# Binder design against a [Ribosomal protein bS18]-alanine N-acetyltransferase

The target was the [Ribosomal protein bS18]-alanine N-acetyltransferase from Candidatus Cloacimonadota.

Target sequence: MRVIRLMQDSDLDEVIRIENQVFHPPWPKEAFMEAPCTYSWVICEDEVLQGYIVYHTVLDEGVILNFAIDPKFQHQGLGTYLLKETLNYLIDNGIQMFFLDVRTSNMVAQDLYKKFDFHPIGKRKNYYSEPIEDAIVMVKYIDERNNENI

Starting minibinder: MVDLDGYKISEERFKELFKEARKAGFKDSEEEFLERLAEAAKDENENVEFFGDDEDAEDFSELREKLKEERGLKPSLLRLFMYAVFGDYPEPR

Co-folded model of the target and the binder:
Amino acid sequence: MRVIRLMQDSDLDEVIRIENQVFHPPWPKEAFMEAPCTYSWVICEDEVLQGYIVYHTVLDEGVILNFAIDPKFQHQGLGTYLLKETLNYLIDNGIQMFFLDVRTSNMVAQDLYKKFDFHPIGKRKNYYSEPIEDAIVMVKYIDERNNENI
Amino acid sequence: MVDLDGYKISEERFKELFKEARKAGFKDSEEEFLERLAEAAKDENENVEFFGDDEDAEDFSELREKLKEERGLKPSLLRLFMYAVFGDYPEPR
């Protein structure tokens, strides 16, 4: 059974294993154990952890901080599914604007974010390391027909 | 209006944000919180190069103008909040 659920401490060993495969440098374990304002989800099938996404939120804003699918399970639409369900959850719970940073070279992630109506608005020069690379800053604004005035 | 180095928020929104800072463990005064937010905003303004209109998709121009009007086309309020309360921000992946 495929399920999206909140990340638990028991998931962290697998999350870190994936993180070390996908990102250089990886987040340390402590970053996944962030203070209030953090929402972290995992996507699992038959108790096998396949990926995760981490948001921070404050008031009506959210930020995607980390998002990975285990390379073993990529190219199956899991990233699209995880992003769709978690964005919808946060939108339903009052988030009206999302931000993220992404490597300029990460065209796969950028293309996915554009499908979800994220738009590039600027860059942070030499923001990433290993290798040094600019970040593209992207934003998604939720246009609520009856609540456009905030 | 509260002005954070060109980024504007209502006094009501600032008060809500300070309440969230208290919940997250911020111990200092409201005035100290405001000073830290403004400092974070200044640092962010110095480190982000925003794209011009000719770099936008046509349908994004309306959103960009709305963001400029509401927020001064600024970094996320959450990023400023994290720096103000915790002095750090996890590098996004």

All structures and binding effects here were computed, so they are informed estimates rather than measurements.

## The fourth helix and the loop before it

The first candidate changed the binder's Leu73 to Lys and Arg79 to Leu. Leu73 had no lasting contact, while Arg79 formed a salt bridge with the target's Asp101, hydrogen-bonded to Tyr127 and lay against Arg124. The predicted outcome was a decline in binding. Lys73 made no lasting contact either, and Leu79 only grazed Arg124. Losing the polar partner for Asp101 and Tyr127 was the likelier cause, though neither change was tried alone.

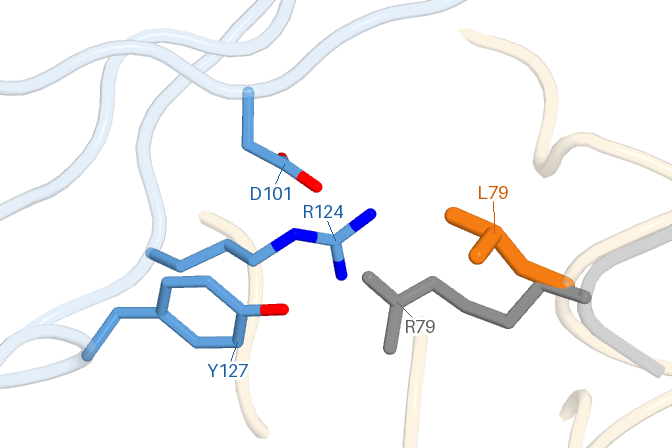
Arg79 to Leu, with the old side chain in gray, the new one in orange and the target's Asp101, Arg124 and Tyr127 in blue. These views use one predicted model apiece and draw its polar contacts as dashes; only those that persist from model to model count as bonds in the text.

## The first helix and the central loop

Next came Glu20 to Val and Phe51 to Leu. Glu20 rested on the target's Val58, and Phe51 lay along target residues Pro120 to Lys123, sharing a backbone hydrogen bond with Ile121. With both applied, binding was presumably maintained. Val20 made only glancing contacts, and Leu51 lost Lys123 but kept the hydrogen bond, which may have mattered more than the ring.

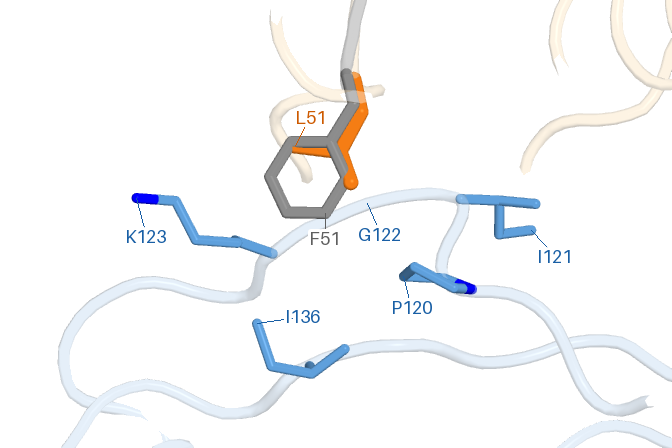
Phe51 to Leu beside the target's Pro120, Ile121, Gly122 and Lys123.

Another candidate changed Glu16 to Met and Glu20 to Lys, in the first helix, where the glutamates touched the target's Leu59 and Val58 respectively. The computed result was essentially no change. Both new side chains leaned on Leu59, suggesting that this patch accepted various long side chains regardless of charge.

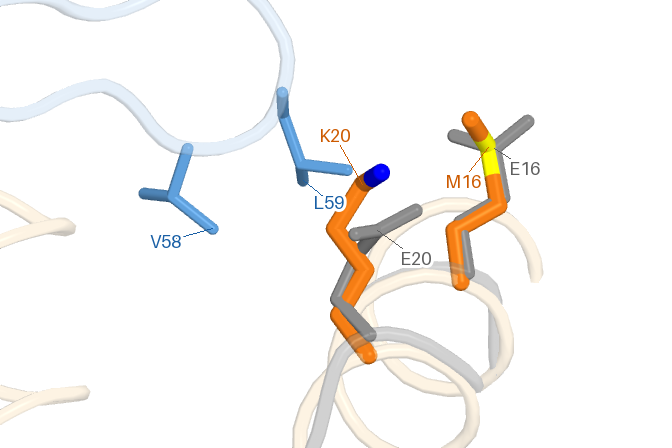
Glu16 to Met and Glu20 to Lys near the target's Val58 and Leu59.

Phe51 to Leu was then tried alone, again removing the ring from the target's Pro120 to Lys123 stretch. Binding probably persisted unchanged. Leucine kept the backbone bond and reached as far as Gly122, so the aromatic ring seemed dispensable.

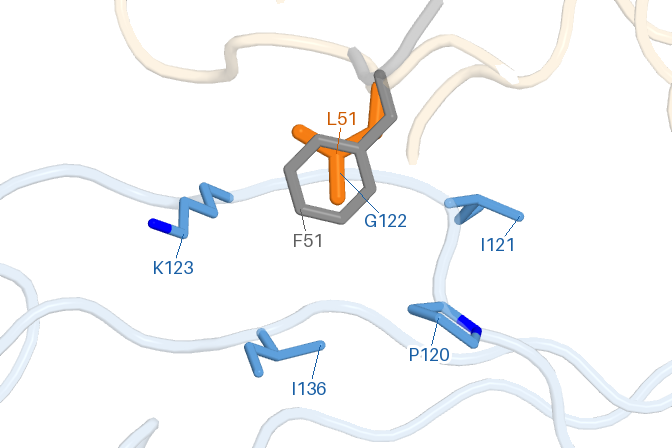
Phe51 to Leu along the target's Pro120 to Lys123.

The next changes were Glu44 to Arg, in the second helix, and Phe50 to Glu, in the loop after it. Glu44 had a salt bridge with the target's Arg124, and Phe50 touched Ile121. The predicted outcome was little change. Neither replacement held a contact, and the binder's Phe51 lost its backbone bond, so these interactions were apparently expendable here. Small gains elsewhere may have compensated. The starting binder remained the working design.

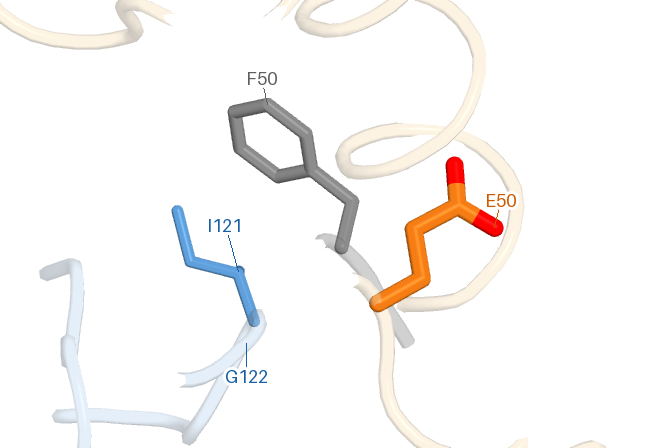
Phe50 to Glu near the target's Ile121 and Gly122.

## Around the fourth helix

One candidate combined Pro75 to Leu, just before this helix, with Tyr89 to Phe, in the tail after it. Pro75 had no regular partner, and Tyr89 sat against the target's Leu65. With these applied, modelled binding was enhanced, and this became the working design. Leu75 brushed the target's Phe99, Phe89 stayed on Leu65, and the binder's Leu78 gained contact with Glu61. Dropping a hydroxyl beside a hydrophobic residue could have helped, as could freeing the backbone from proline.

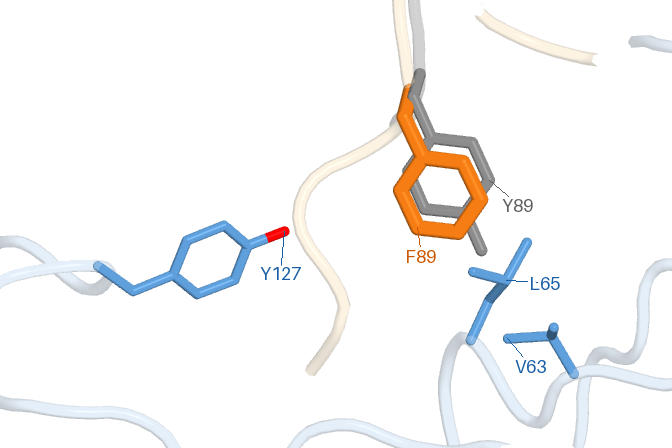
Tyr89 to Phe beside the target's Val63, Leu65 and Tyr127.

Glu16 to Lys and Leu78 to Val followed. Glu16 touched the target's Leu59, while Leu78 nestled among His56, Thr57, Val58, Glu61 and Val63. The expected result for target engagement was an improvement, and both changes were carried forward. Lys16 stayed on Leu59. Val78 added Gly62, though it lost a backbone hydrogen bond to Glu61, and the binder's Arg13 and Leu77 gained contacts with that glutamate. The shorter valine may have seated the helix better, while lysine may have suited the acidic Asp60 and Glu61 nearby.

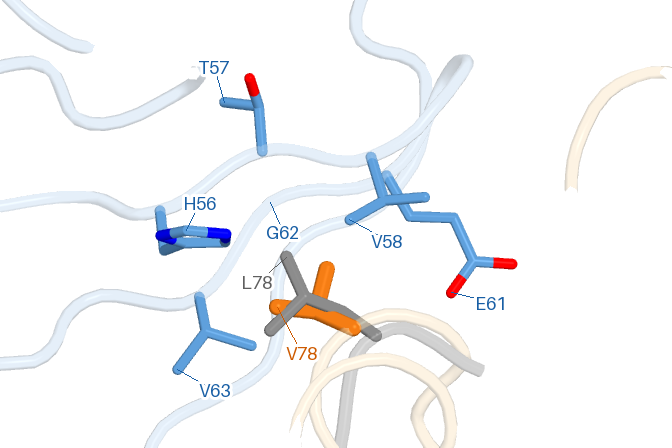
Leu78 to Val among the target's His56, Thr57, Val58, Glu61, Gly62 and Val63.

## The central loop and the tail

Phe51 to Leu was tried on this new background, where Phe51 still lay along the target's Pro120 to Lys123. Binding probably stayed the same. Leucine reproduced all of those contacts, again suggesting that an aliphatic side chain sufficed.

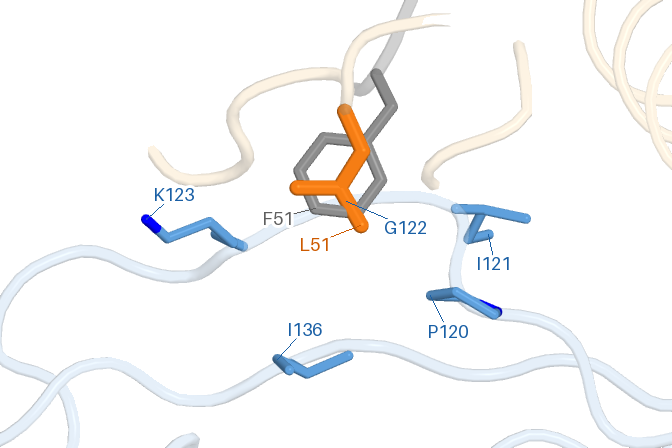
Phe51 to Leu against the target's Pro120 to Lys123.

The next candidate changed Glu20 to Leu and the terminal Arg93 to Tyr. Glu20 now only skimmed the target's Cys37 and Leu59. Arg93 touched Phe23, Pro25, Trp27 and Asn66 on the target and hydrogen-bonded to the backbones of Pro25 and Leu65. The predicted outcome was a decline. Leu20 remained marginal, while Tyr93 traded both hydrogen bonds for one to the target's Tyr128. Since position 20 had tolerated other residues, the tail change was the stronger suspect.

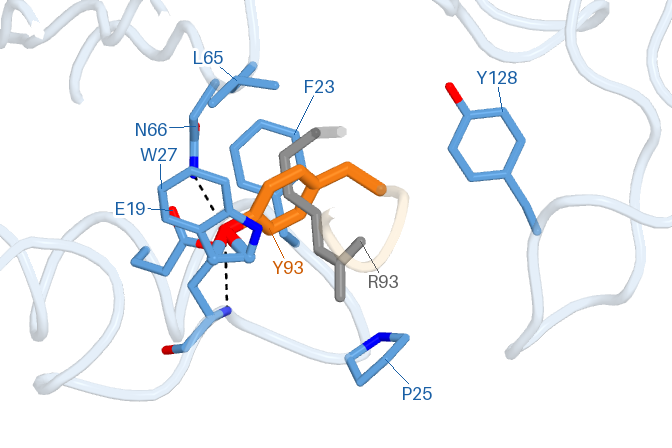
Arg93 to Tyr near the target's Phe23, Pro25, Trp27, Leu65, Asn66 and Tyr128.

Glu49 to Pro came together with Phe50 to Ile. Glu49 touched the target's Lys123 and shared a backbone hydrogen bond with it, and Phe50 rested on Ile121. With both applied, binding was presumably reduced. The new residues made only faint contact, and the hydrogen bond vanished. Proline has no amide hydrogen and restricts the backbone, which plausibly spoiled the pairing with this target strand.

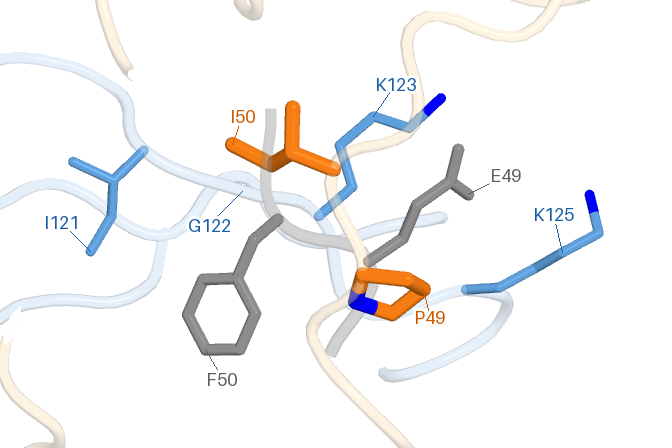
Glu49 to Pro and Phe50 to Ile beside the target's Ile121, Gly122 and Lys123.

Back in the tail, a candidate changed Pro92 to Tyr and Arg93 to Lys. Pro92 contacted the target's Leu65, Asp101, Tyr127 and Tyr128, while Arg93 held its backbone partners, Pro25 and Leu65. The computed outcome was no real change. Tyr92 swapped Asp101 for Val63, and Lys93 preserved both hydrogen bonds that tyrosine had lost there. A long, basic side chain seemed to be what this site suited.

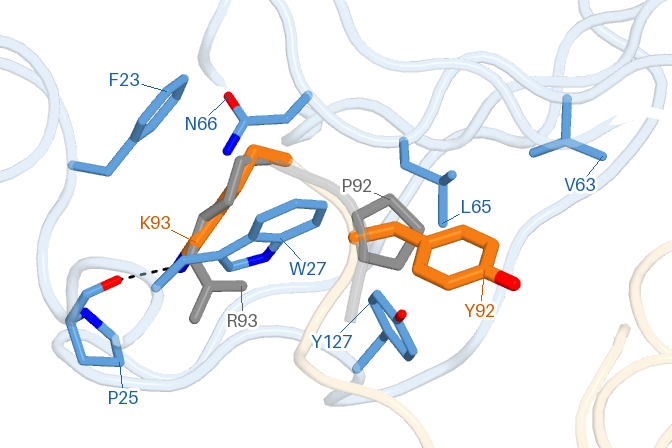
Pro92 to Tyr and Arg93 to Lys among the target's Phe23, Pro25, Trp27, Leu65, Asn66 and Tyr127.

Then came Glu91 to Ile and Pro92 to Glu. Glu91 touched the target's Tyr127 and Tyr128 and bonded through its backbone to Trp27, and Pro92 lay against Leu65, Asp101 and Tyr127. Binding probably held steady. Ile91 kept the same contacts, so the charge there appeared unnecessary. Glu92 hydrogen-bonded to Tyr127, perhaps offsetting repulsion from Asp101.

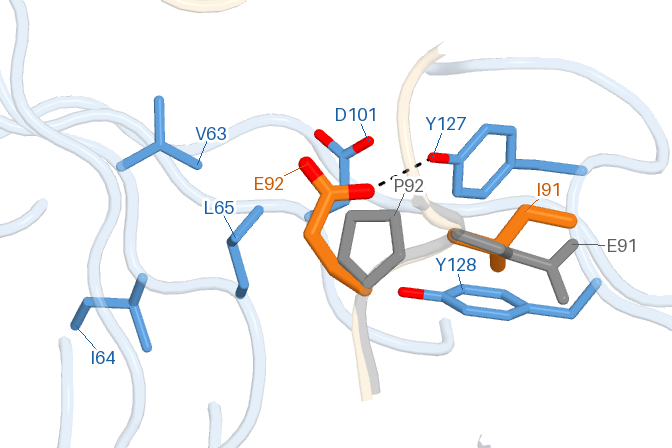
Glu91 to Ile and Pro92 to Glu near the target's Leu65, Asp101, Tyr127 and Tyr128.

## The surface around the target's Ile121

A single change came next: Lys74 to Leu, in the loop before the fourth helix, where lysine only grazed the target's Phe99 and Ile121. The predicted outcome was an improvement, making this the working design. Leu74 settled against Ile121, and the binder's third helix gained contacts: Arg64 with Ile121, Leu67 with Met97, and Arg71 with Glu61 through a salt bridge. Leucine likely matched this hydrophobic surface better than a charged side chain.

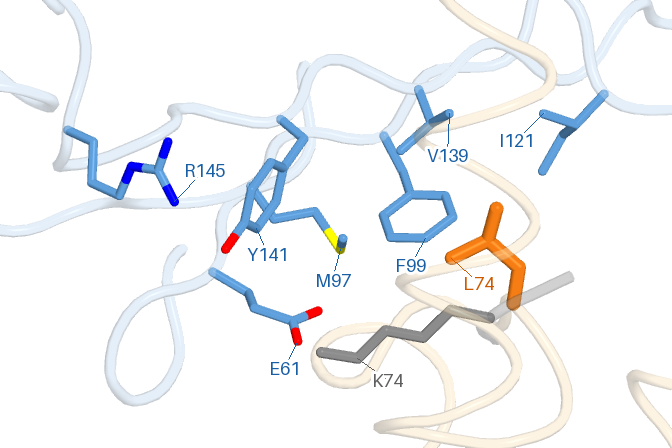
Lys74 to Leu near the target's Glu61, Met97, Phe99 and Ile121.

Phe50 to Pro was paired with Phe51 to Leu. Both phenylalanines touched the target's Ile121, and Phe51 spanned Pro120 to Lys123. With these applied, modelled binding was reduced. Pro50 made only slight contact, and Leu51 lost Lys123 but kept its backbone bond. Because Leu51 had repeatedly been harmless and position 50 had tolerated glutamate, proline's constraint on the backbone was the probable cause.

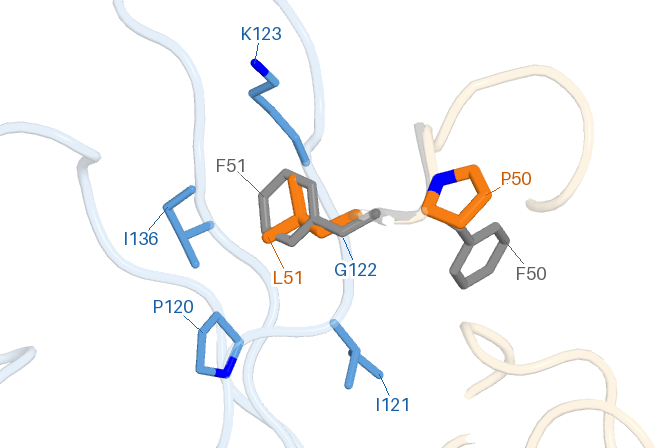
Phe50 to Pro and Phe51 to Leu along the target's Pro120 to Lys123.

Another candidate changed Phe60 to Ala, in the third helix, and Pro90 to Asn, in the tail. Phe60 covered the target's His119, Ile121 and Val139, and Pro90 touched Leu65. The expected result was a large loss of binding. Ala60 reached only His119, and Asn90 shifted to the target's Trp27. Uncovering the hydrophobic patch probably cost the most, although the tail change may have contributed.

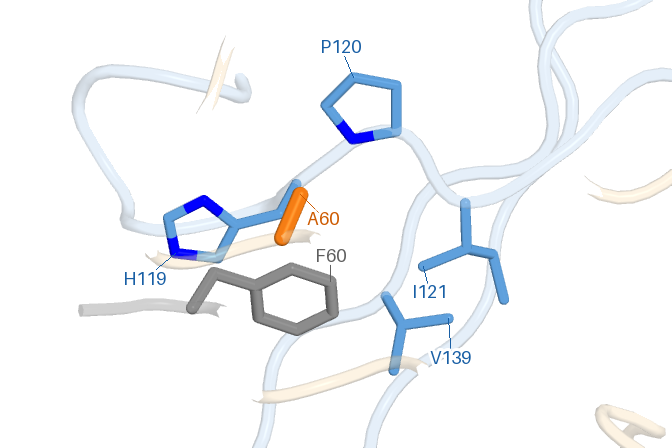
Phe60 to Ala over the target's His119, Ile121 and Val139.

## The faces around the target's Val63 and Leu65

Glu44 to Tyr was combined with Phe89 to Trp. Glu44 was salt-bridged to the target's Arg124, and Phe89 rested on Leu65. Binding probably deteriorated sharply. Tyr44 still touched Arg124, though the binder's Arg79 no longer did, and Trp89 left Leu65 and merely brushed the target's Ala35. The salt bridge had been lost before without apparent harm, so an oversized ring at 89 was the likelier explanation.

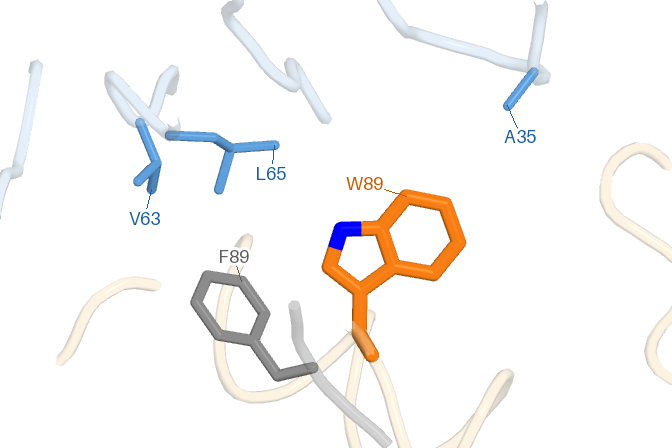
Phe89 to Trp near the target's Ala35, Val63 and Leu65.

In the fourth helix, a candidate changed Leu77 to Tyr and Val78 to Trp. Leu77 touched the target's Leu59 and Glu61, and Val78 fitted among His56 to Val58 and Glu61 to Val63. The predicted outcome was a steep decline. Tyr77 lost Leu59, while Trp78 hydrogen-bonded to His56 and reached Leu65 but gave up Thr57 and Gly62. The binder's Arg13 also lost Leu59 and Glu61. The bulky rings may have pushed the binder off this snug site.

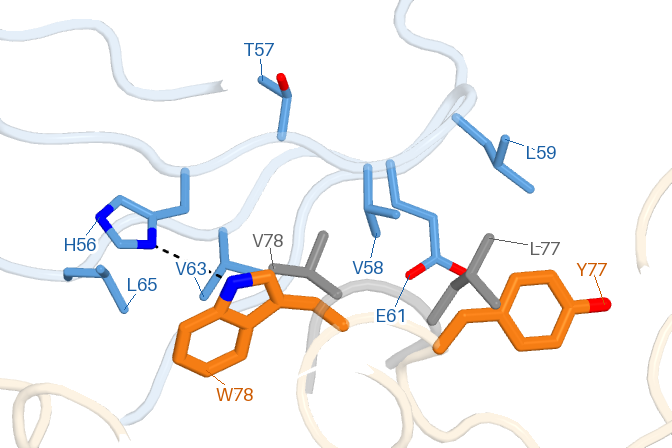
Leu77 to Tyr and Val78 to Trp beside the target's His56, Val58, Leu59, Glu61 and Val63.

Lys8 to Arg came with Pro92 to Ile. Lys8, in the second strand, had no lasting target contact, and Pro92 touched the target's Leu65, Asp101 and Tyr127. With both applied, binding was presumably maintained. Arg8 also stayed clear, while Ile92 contacted Val63, Leu65 and Asp101 and made backbone hydrogen bonds to Tyr127 and Tyr128. Position 92 again looked permissive.

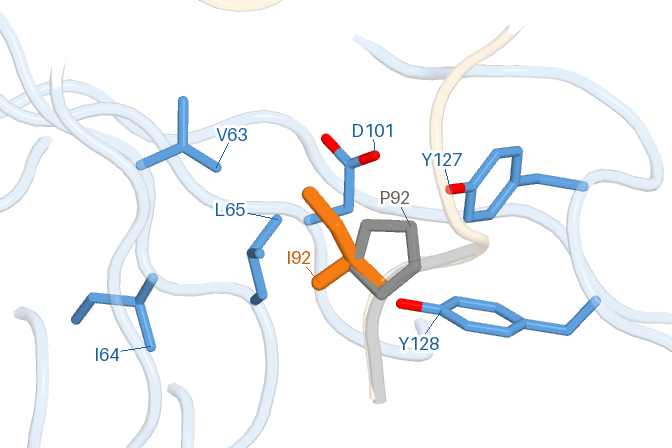
Pro92 to Ile near the target's Val63, Leu65, Asp101, Tyr127 and Tyr128.

## What the target wants from a binder

The best design carried Glu16 to Lys, Lys74 to Leu, Pro75 to Leu, Leu78 to Val and Tyr89 to Phe. It was predicted to bind far better than the start, with a confidently modelled interface.

Final sequence: MVDLDGYKISEERFKKLFKEARKAGFKDSEEEFLERLAEAAKDENENVEFFGDDEDAEDFSELREKLKEERGLLLSLVRLFMYAVFGDFPEPR

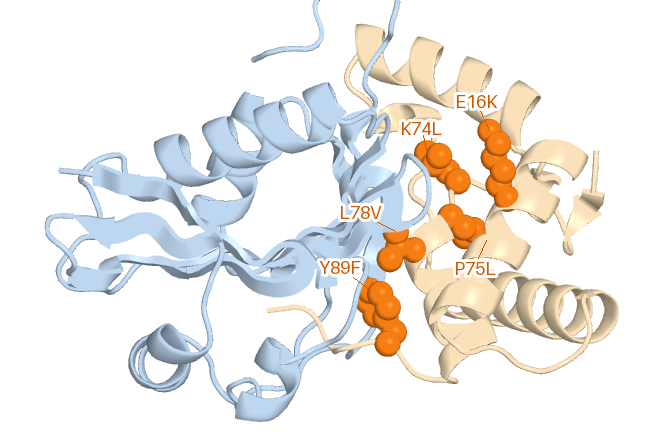
The final complex, with the target in pale blue, the binder in pale orange and the changed side chains as orange spheres.

The predictions favored hydrophobic side chains of the right size: Phe60 and Leu74 over the target's Ile121, Leu77 beside Leu59, a compact Val78 between His56 and Val63, and Phe89 on Leu65. Only Leu74 was isolated as a gain, so the rest were inferred from paired changes.

They also favored basic binder residues: Arg13 and Arg71 at the target's acidic Asp60 and Glu61 loop, Arg79 at Asp101, and Arg or Lys at 93 by the Pro25 backbone. Binder positions 20, 91 and 92 tolerated varied chemistry, and 51 accepted Phe or Leu.

The changes to avoid, by the same predictions, were proline at binder positions 49 and 50, alanine at 60, larger aromatic rings at 77, 78 and 89, and uncharged replacements at 79 and 93.